Biochemist: The target is [ribosomal protein bS18]-alanine N-acetyltransferase from Persephonella: MKIKKKDLRIADFRQEYLPQVEEILKENFQYPWSSQKILSSNSFSVKKVVIYENKILGFFSGEIIFSEGSITMIAVKKEFQNKGIGSFIMDWFIKLTKEKGVKDIWLEVSEKNKKAIRFYEKLGFIVENVRKNYYRDGSDALIMRLPVNAW

The starting nanobody, numbered sequentially, is: EVQLVESGGRLVRTGGSLRLSCAASGFTFIPYAMGWFRQAPGKEREVVAAIKLGEDETWHADSVKGRFTISRDNAKNTVYLQMNSLKPEDTAVYYCAATLRPGAFLSDWDYWGQGTQVTVSS

The predicted pose of the binder on its target:
């Protein structure tokens, strides 16, 4: 299916989207988030979906607190991966963090997820630290940071 | 062993004030941040306020902004939550927590206290 980038939009996560988000996470992760974790929200939480033609194609969860942002989950429906949806979400979040005066964006990613690491590196994320044996499969977590330039 | 011990929770009237304390001990590293979370019956735990220990940068949830103030005393390894203009909806168990990690990963902080009950009556 051809994706017209102009027809993608970011919307607030809503409980009615939960089944579609659960499906996206289950197809992408060995240990997907529980329904409770997907639904949880705080005043610092940023939870969004990507909508195309009334379908949920992506889910984003992040946090903005202090002068810091974080990405806790980003996932794209497998059928629609490698079509620029991940970049669309990231460009939106980076813009949001600039508007809110964030200095750094943080994320954690498995050392084994080479595709995601390359994606983040292209956006300017750098590895700042490693947490040994952090994930259930025994893999290390790379702690990555993107400095958000103040203009 | 790392310990966070909260104190100061009690029954107060609407409009009243209360100060919570969190004594931290057993850290071999200075935590990146400490904060106060609360959980009312039947609700999810939420962050109320947080402080970065290196820069004294503070953050407060919108629901408490202007009423609650987080602060610290490095000489005593203690973090405080000054709570003014209390409302019945502030009734909750209040938890102190600490994280060793940079970034806003608030759902997964490293150390937690036992909690102290705050009850605000009409």
């Amino acid at each position: 299916m051809k994706i017209k980038k102009k027809d993608l939009r970011i919307a607030d996560f809503r409980q009615e989207y939960l089944p579609q988000v659960e499906e996206i996470l289950k197809e992408n992760f060995q240990y997907p988030w529980s329904s409770q974790k997907i639904l949880s929200s705080n005043s610092f939480s940023v939870k969004k979906v990507v909508i195309y033609e009334n379908k949920i194609l992506g889910f984003f969860s992040g946090e903005i607190i202090f002068s810091e942002g974080s990405i806790t989950m980003i996932a794209v429906k497998k059928e629609f991966q490698n079509k620029g949806i991940g970049s669309f979400i990231m460009d939106w979040f980076i813009k949001l963090t600039k508007e809110k005066g964030v200095k750094d964006i943080w994320l954690e990613v498995s050392e084994k997820n080479k595709k995601a690491i390359r994606f983040y590196e292209k956006l300017g994320f750098i590895v700042e630290n490693v947490r040994k044996n952090y994930y259930r499969d025994g893999s290390d977590a790379l702690i990555m940071r993107l400095p958000v330039n103040a203009w | 062993e790392v310990q966070l011990v909260e104190s100061g929770g009690r029954l107060v009237r609407t409009g009243g004030s209360l100060r919570l304390s969190c004594a931290a001990s057993g850290f071999t590293f200075i935590p990146y941040a400490m904060g106060w979370f609360r959980q009312a019956p039947g609700k999810e735990r939420e962050v109320v306020a947080a402080i970065k220990l290196g820069e004294d940068e503070t953050w407060h949830a919108d629901s408490v902004k202007g009423r609650f103030t987080i602060s610290r005393d490095n000489a005593k390894n203690t973090v405080y939550l000054q709570m003014n203009s209390l409302k019945p909806e502030d009734t909750a168990v209040y938890y102190c927590a600490a994280t060793l990690r940079p970034g806003a990963f608030l759902s997964d902080w490293d150390y937690w206290g036992q909690g102290t009950q705050v009850t605000v009556s009409s």

Structural biologist: Every structure and binding outcome here is a computational prediction, not a measurement.

Biochemist: What do the binder substitutions I51D and A104Y do?

Structural biologist: I51 in CDR2 grazes target F66, while A104 in CDR3 rests against target E63 and I65 and hydrogen-bonds through its backbone to S70. The pair is predicted to impair binding. Y104 instead packs and hydrogen-bonds with target R131. Tyrosine may be too large for alanine's site, but D51, still grazing F66, could also contribute.

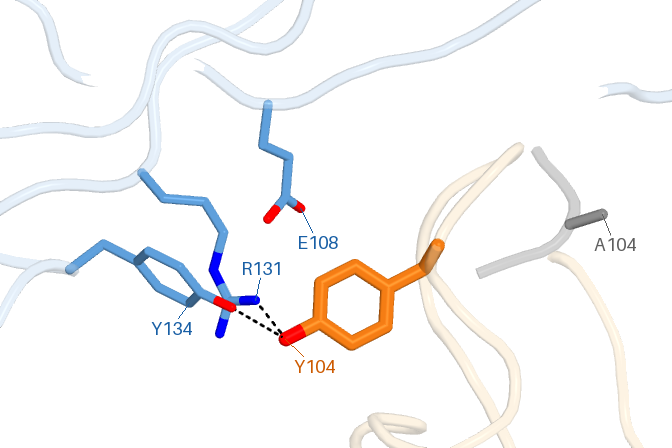
A104Y near target E108, R131 and Y134, with the old side chain overlaid in gray, the new one orange and target residues blue. These views use one predicted model apiece and draw its polar contacts as dashes; the text counts only contacts that most of the models share.

Biochemist: And I51V alone?

Structural biologist: Shortening the isoleucine beside target F66 leaves predicted binding unchanged. Valine makes the same marginal contact, which probably contributes little.

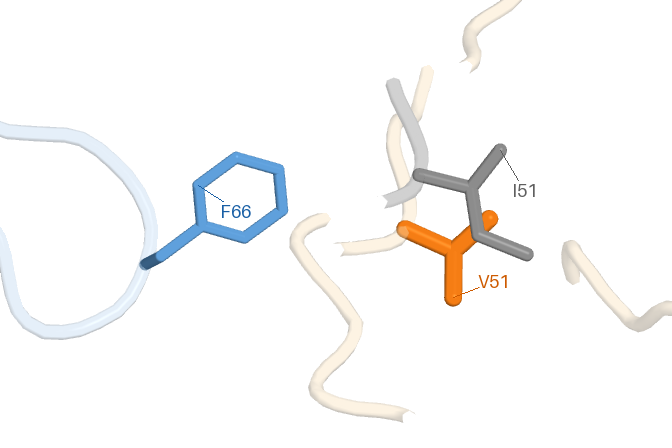
I51V beside target F66.

Biochemist: What about E57R with L106F?

Structural biologist: E57 in CDR2 lies against target F66 and hydrogen-bonds to S67's side chain and backbone. L106 in CDR3 contacts target F44 and I65, its backbone bonding to E63. The result is a large predicted loss. The mutant cannot be placed reliably, so contacts offer no explanation.

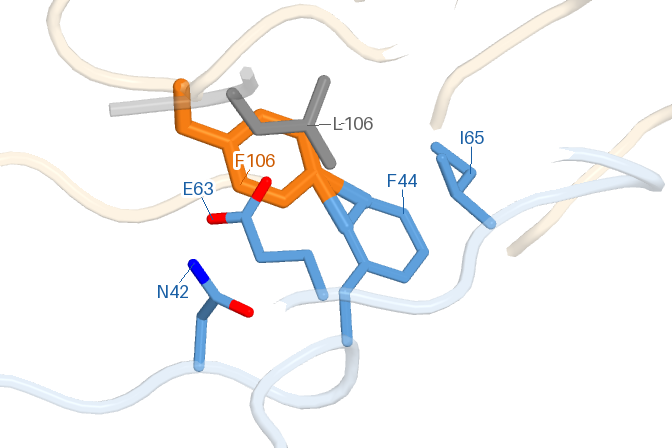
L106F among target N42, F44, E63 and I65.

Biochemist: How does D108F fare?

Structural biologist: D108 in CDR3 hydrogen-bonds to target Y134. Replacing it is predicted to be harmless. Phenylalanine finds no lasting partner, suggesting that bond is dispensable.

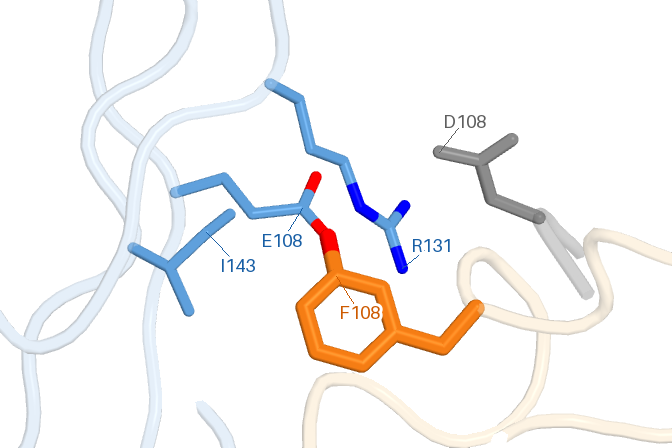
D108F with target E108, R131 and I143, the old binder overlaid on the new pose.

Biochemist: And E57R by itself?

Structural biologist: This replaces the glutamate touching target F66 and S67. Predicted binding is greatly reduced, again without a dependable pose, so E57R is damaging even without L106F. Perhaps a long, positive side chain sits poorly near the binder's own K52.

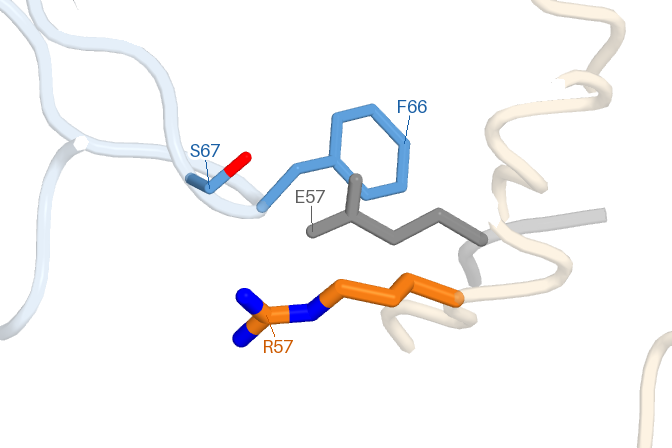
E57R beside target F66 and S67.

Biochemist: What happens with E57S and R101G?

Structural biologist: E57 contacts target F66 and S67, while R101 in CDR3 forms a salt bridge with target E108 and presses against the like-charged R131. The combination is predicted to be harmful. Its placement is uncertain; both smaller residues may give up useful contacts, but their effects cannot be separated.

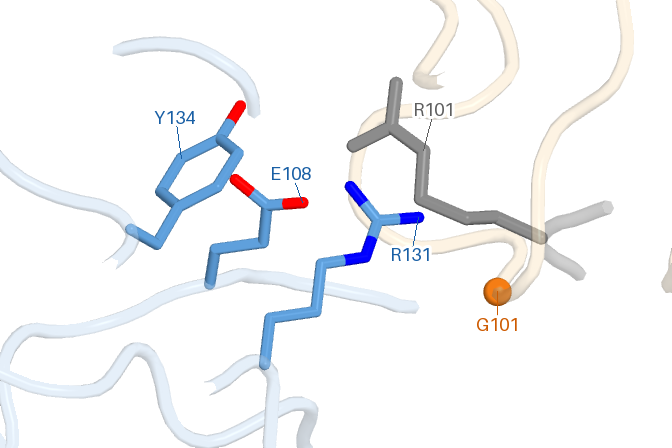
R101G near target E108, R131 and Y134.

Biochemist: What does S107E do?

Structural biologist: S107 in CDR3 has no regular partner on the target. Predicted binding is unchanged. Glutamate only brushes target K37 and S40, apparently too loosely for its charge to help.

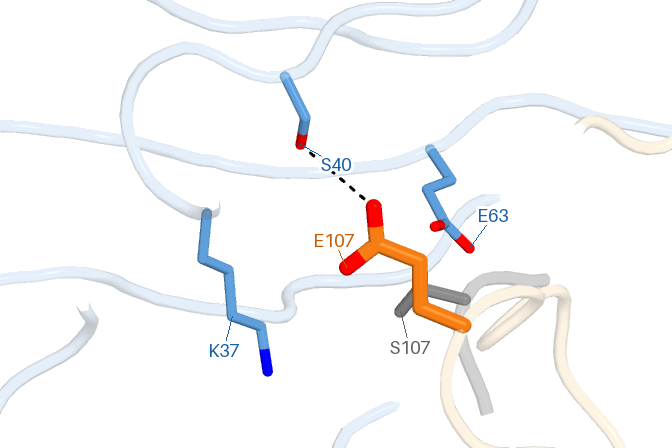
S107E with target K37, S40 and E63.

Biochemist: And E57W with W59Y?

Structural biologist: E57 touches target F66 and S67, and its CDR2 neighbour W59 covers target F44, I65 and F66. This mutant is a predicted loss. Y59 keeps that packing and bonds to F66's backbone, while W57 retains F66 but forfeits the S67 bonds. Some CDR3 contacts disappear too, and either substitution could be responsible.

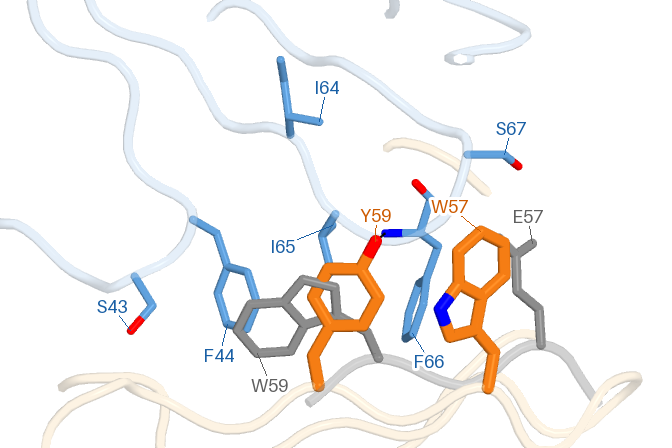
W59Y and E57W near target F44, I65, F66 and S67.

Biochemist: How about S107N?

Structural biologist: The serine holds no steady contact, and the substitution is predicted to be harmless. Asparagine finds none either, consistent with a peripheral position.

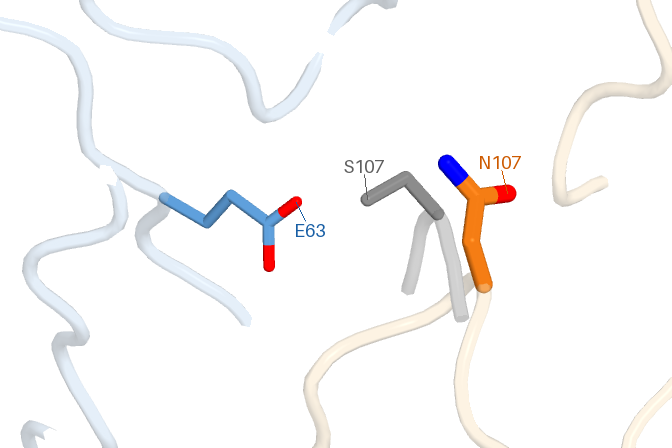
S107N with target E63.

Biochemist: What about E57W with G103I?

Structural biologist: E57 meets target F66 and S67, and the backbone of G103 in CDR3 bonds to target E68. Together these substitutions are predicted to impair binding severely. No trustworthy pose emerges. A branched residue might distort a turn that glycine permits, but G103I is not isolated here.

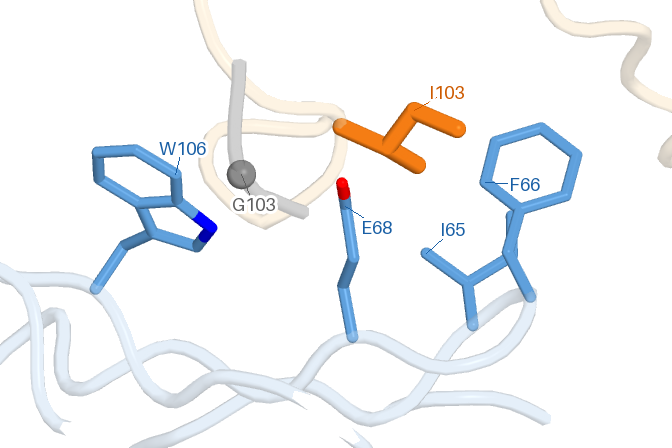
G103I, laid onto the baseline pose, with target I65, F66, E68 and W106.

Biochemist: And D108R?

Structural biologist: The baseline is still the starting design, with D108 bonded to target Y134. Predicted binding is improved, and this mutant becomes the baseline. Arginine merely skims Y134, and binder G103 and F105 lose some contacts, so the contacts don't explain the gain. Since phenylalanine is neutral here, positive charge near target E108 may matter more than removing aspartate.

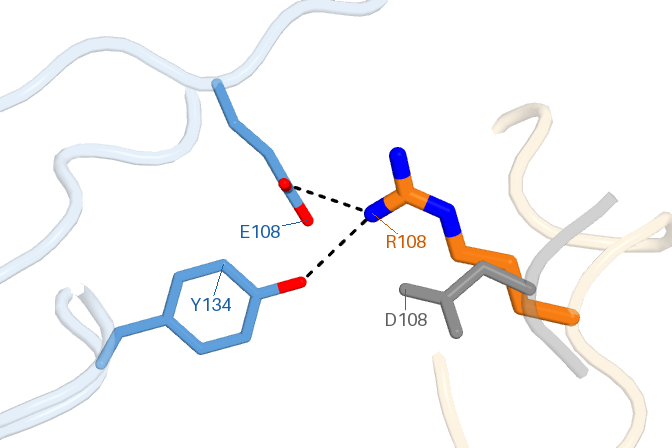
D108R near target E108 and Y134.

Biochemist: What do R101F and L106S do?

Structural biologist: In this baseline, R101 lies against target R131, and L106 has no persistent contact. The pair is a predicted gain and carries forward. F101 packs against target N129 and I143; S106 meets target F44 and bonds to E63 through both backbone and side chain. Relieving charge repulsion and giving E63 a hydroxyl partner could each help, even though binder E57 loses its bonds to target S67.

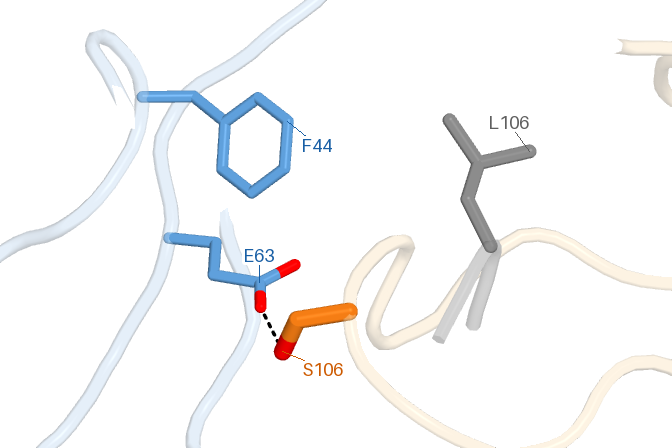
L106S with target F44 and E63, the old binder overlaid on the new pose.

Biochemist: How do T99W and A104K fare?

Structural biologist: T99 in CDR3 grazes target R131, and A104 now only brushes target E63, S70 and T72. Predicted binding is sharply reduced. The binder shifts: W99 lands on target I65 and E68, K104 lies loosely by target N129 and R131, and F101 loses its packing on N129 and I143. The added bulk may force this rearrangement.

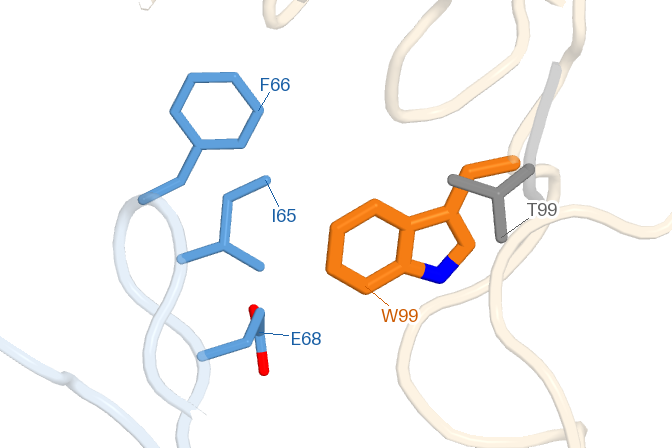
T99W with target I65, F66 and E68, the old binder overlaid on the new pose.

Biochemist: What about K52R with T99K?

Structural biologist: K52 in CDR2 rests on target F66, while T99 just reaches target R131. The pair is predicted to be helpful and joins the baseline. R52 packs against target F66 and E68, bonding to the former's backbone and forming a salt bridge with the latter. Binder E57 regains its bonds to target S67. K99 has no stable contact, so arginine's ability to engage several partners is the likelier explanation, though neither substitution appears alone.

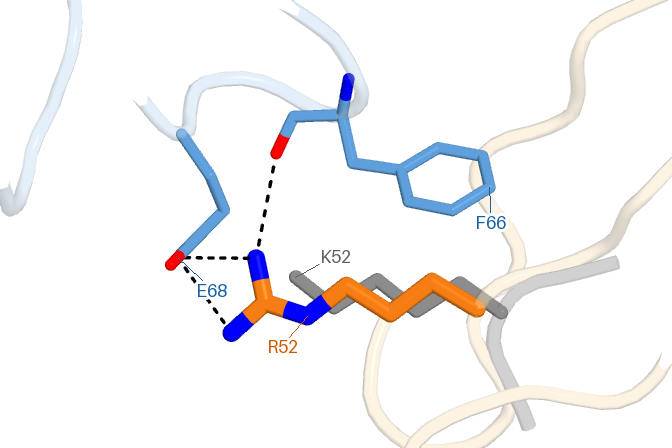
K52R beside target F66 and E68.

Biochemist: And E57M with A104K?

Structural biologist: E57 contacts target F66 and S67, and A104's backbone now bonds to target E108. There is no clear predicted gain or loss, so the baseline stays. K104 packs against target S70 and T72 and forms a salt bridge with E108. M57 keeps target F66 but drops the S67 bonds, and R52 loses its bridge to target E68. These changes may cancel.

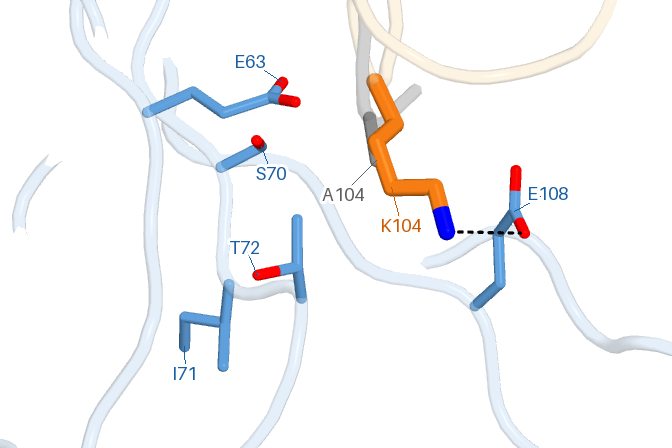
A104K among target E63, S70, T72 and E108.

Biochemist: What happens with T58Y and P102I?

Structural biologist: T58 in CDR2 skims target F66, and P102 in CDR3 sits against target W106. Predicted binding is unchanged, and neither is kept. Y58 remains marginal, while I102 retains W106 and also reaches target E68, suggesting another nonpolar residue can stand in for proline.

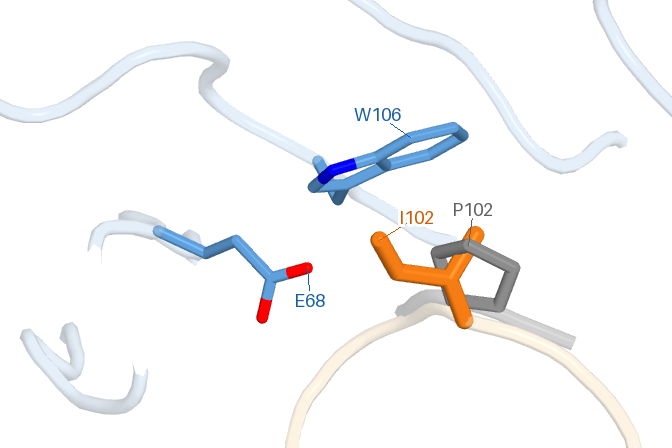
P102I beside target E68 and W106.

Biochemist: Which design is best overall?

Structural biologist: The one carrying K52R, T99K, R101F, L106S and D108R. Its predicted binding is greatly improved over the start, with a confidently modelled interface: EVQLVESGGRLVRTGGSLRLSCAASGFTFIPYAMGWFRQAPGKEREVVAAIRLGEDETWHADSVKGRFTISRDNAKNTVYLQMNSLKPEDTAVYYCAAKLFPGAFSSRWDYWGQGTQVTVSS

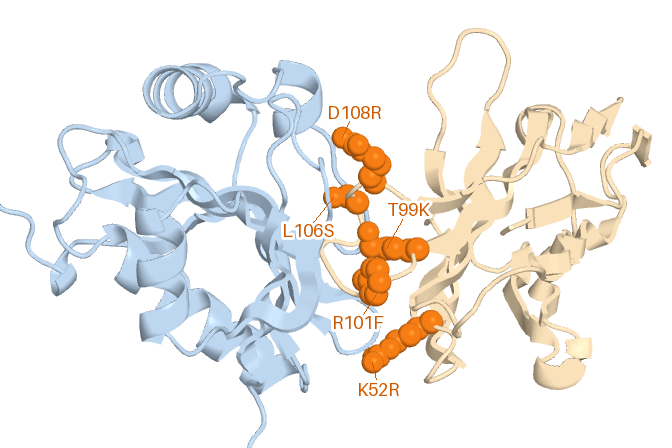
The final complex, with the target pale blue, the binder pale orange and the substituted side chains as orange spheres.

Biochemist: So what does this target want from a binder?

Structural biologist: The predictions favor aromatic cover over target F44, I65 and F66, supplied by binder W59 and F105, plus a nonpolar residue at 102 against target W106. Polar contacts surround that patch: binder R52 with target E68, E57 with target S67, S106 with target E63, R108 with target Y134's backbone, and D110 with target R131. Binder F101 offers an uncharged ring to target N129 and R131. Among the retained substitutions, only D108R shows a predicted gain on its own.

Binder positions 58 and 107 appear tolerant, and 51 accepts valine. The predictions argue against arginine at 57 and, less certainly because they come in pairs, tryptophan at 57 or 99, isoleucine at 103 and tyrosine at 104.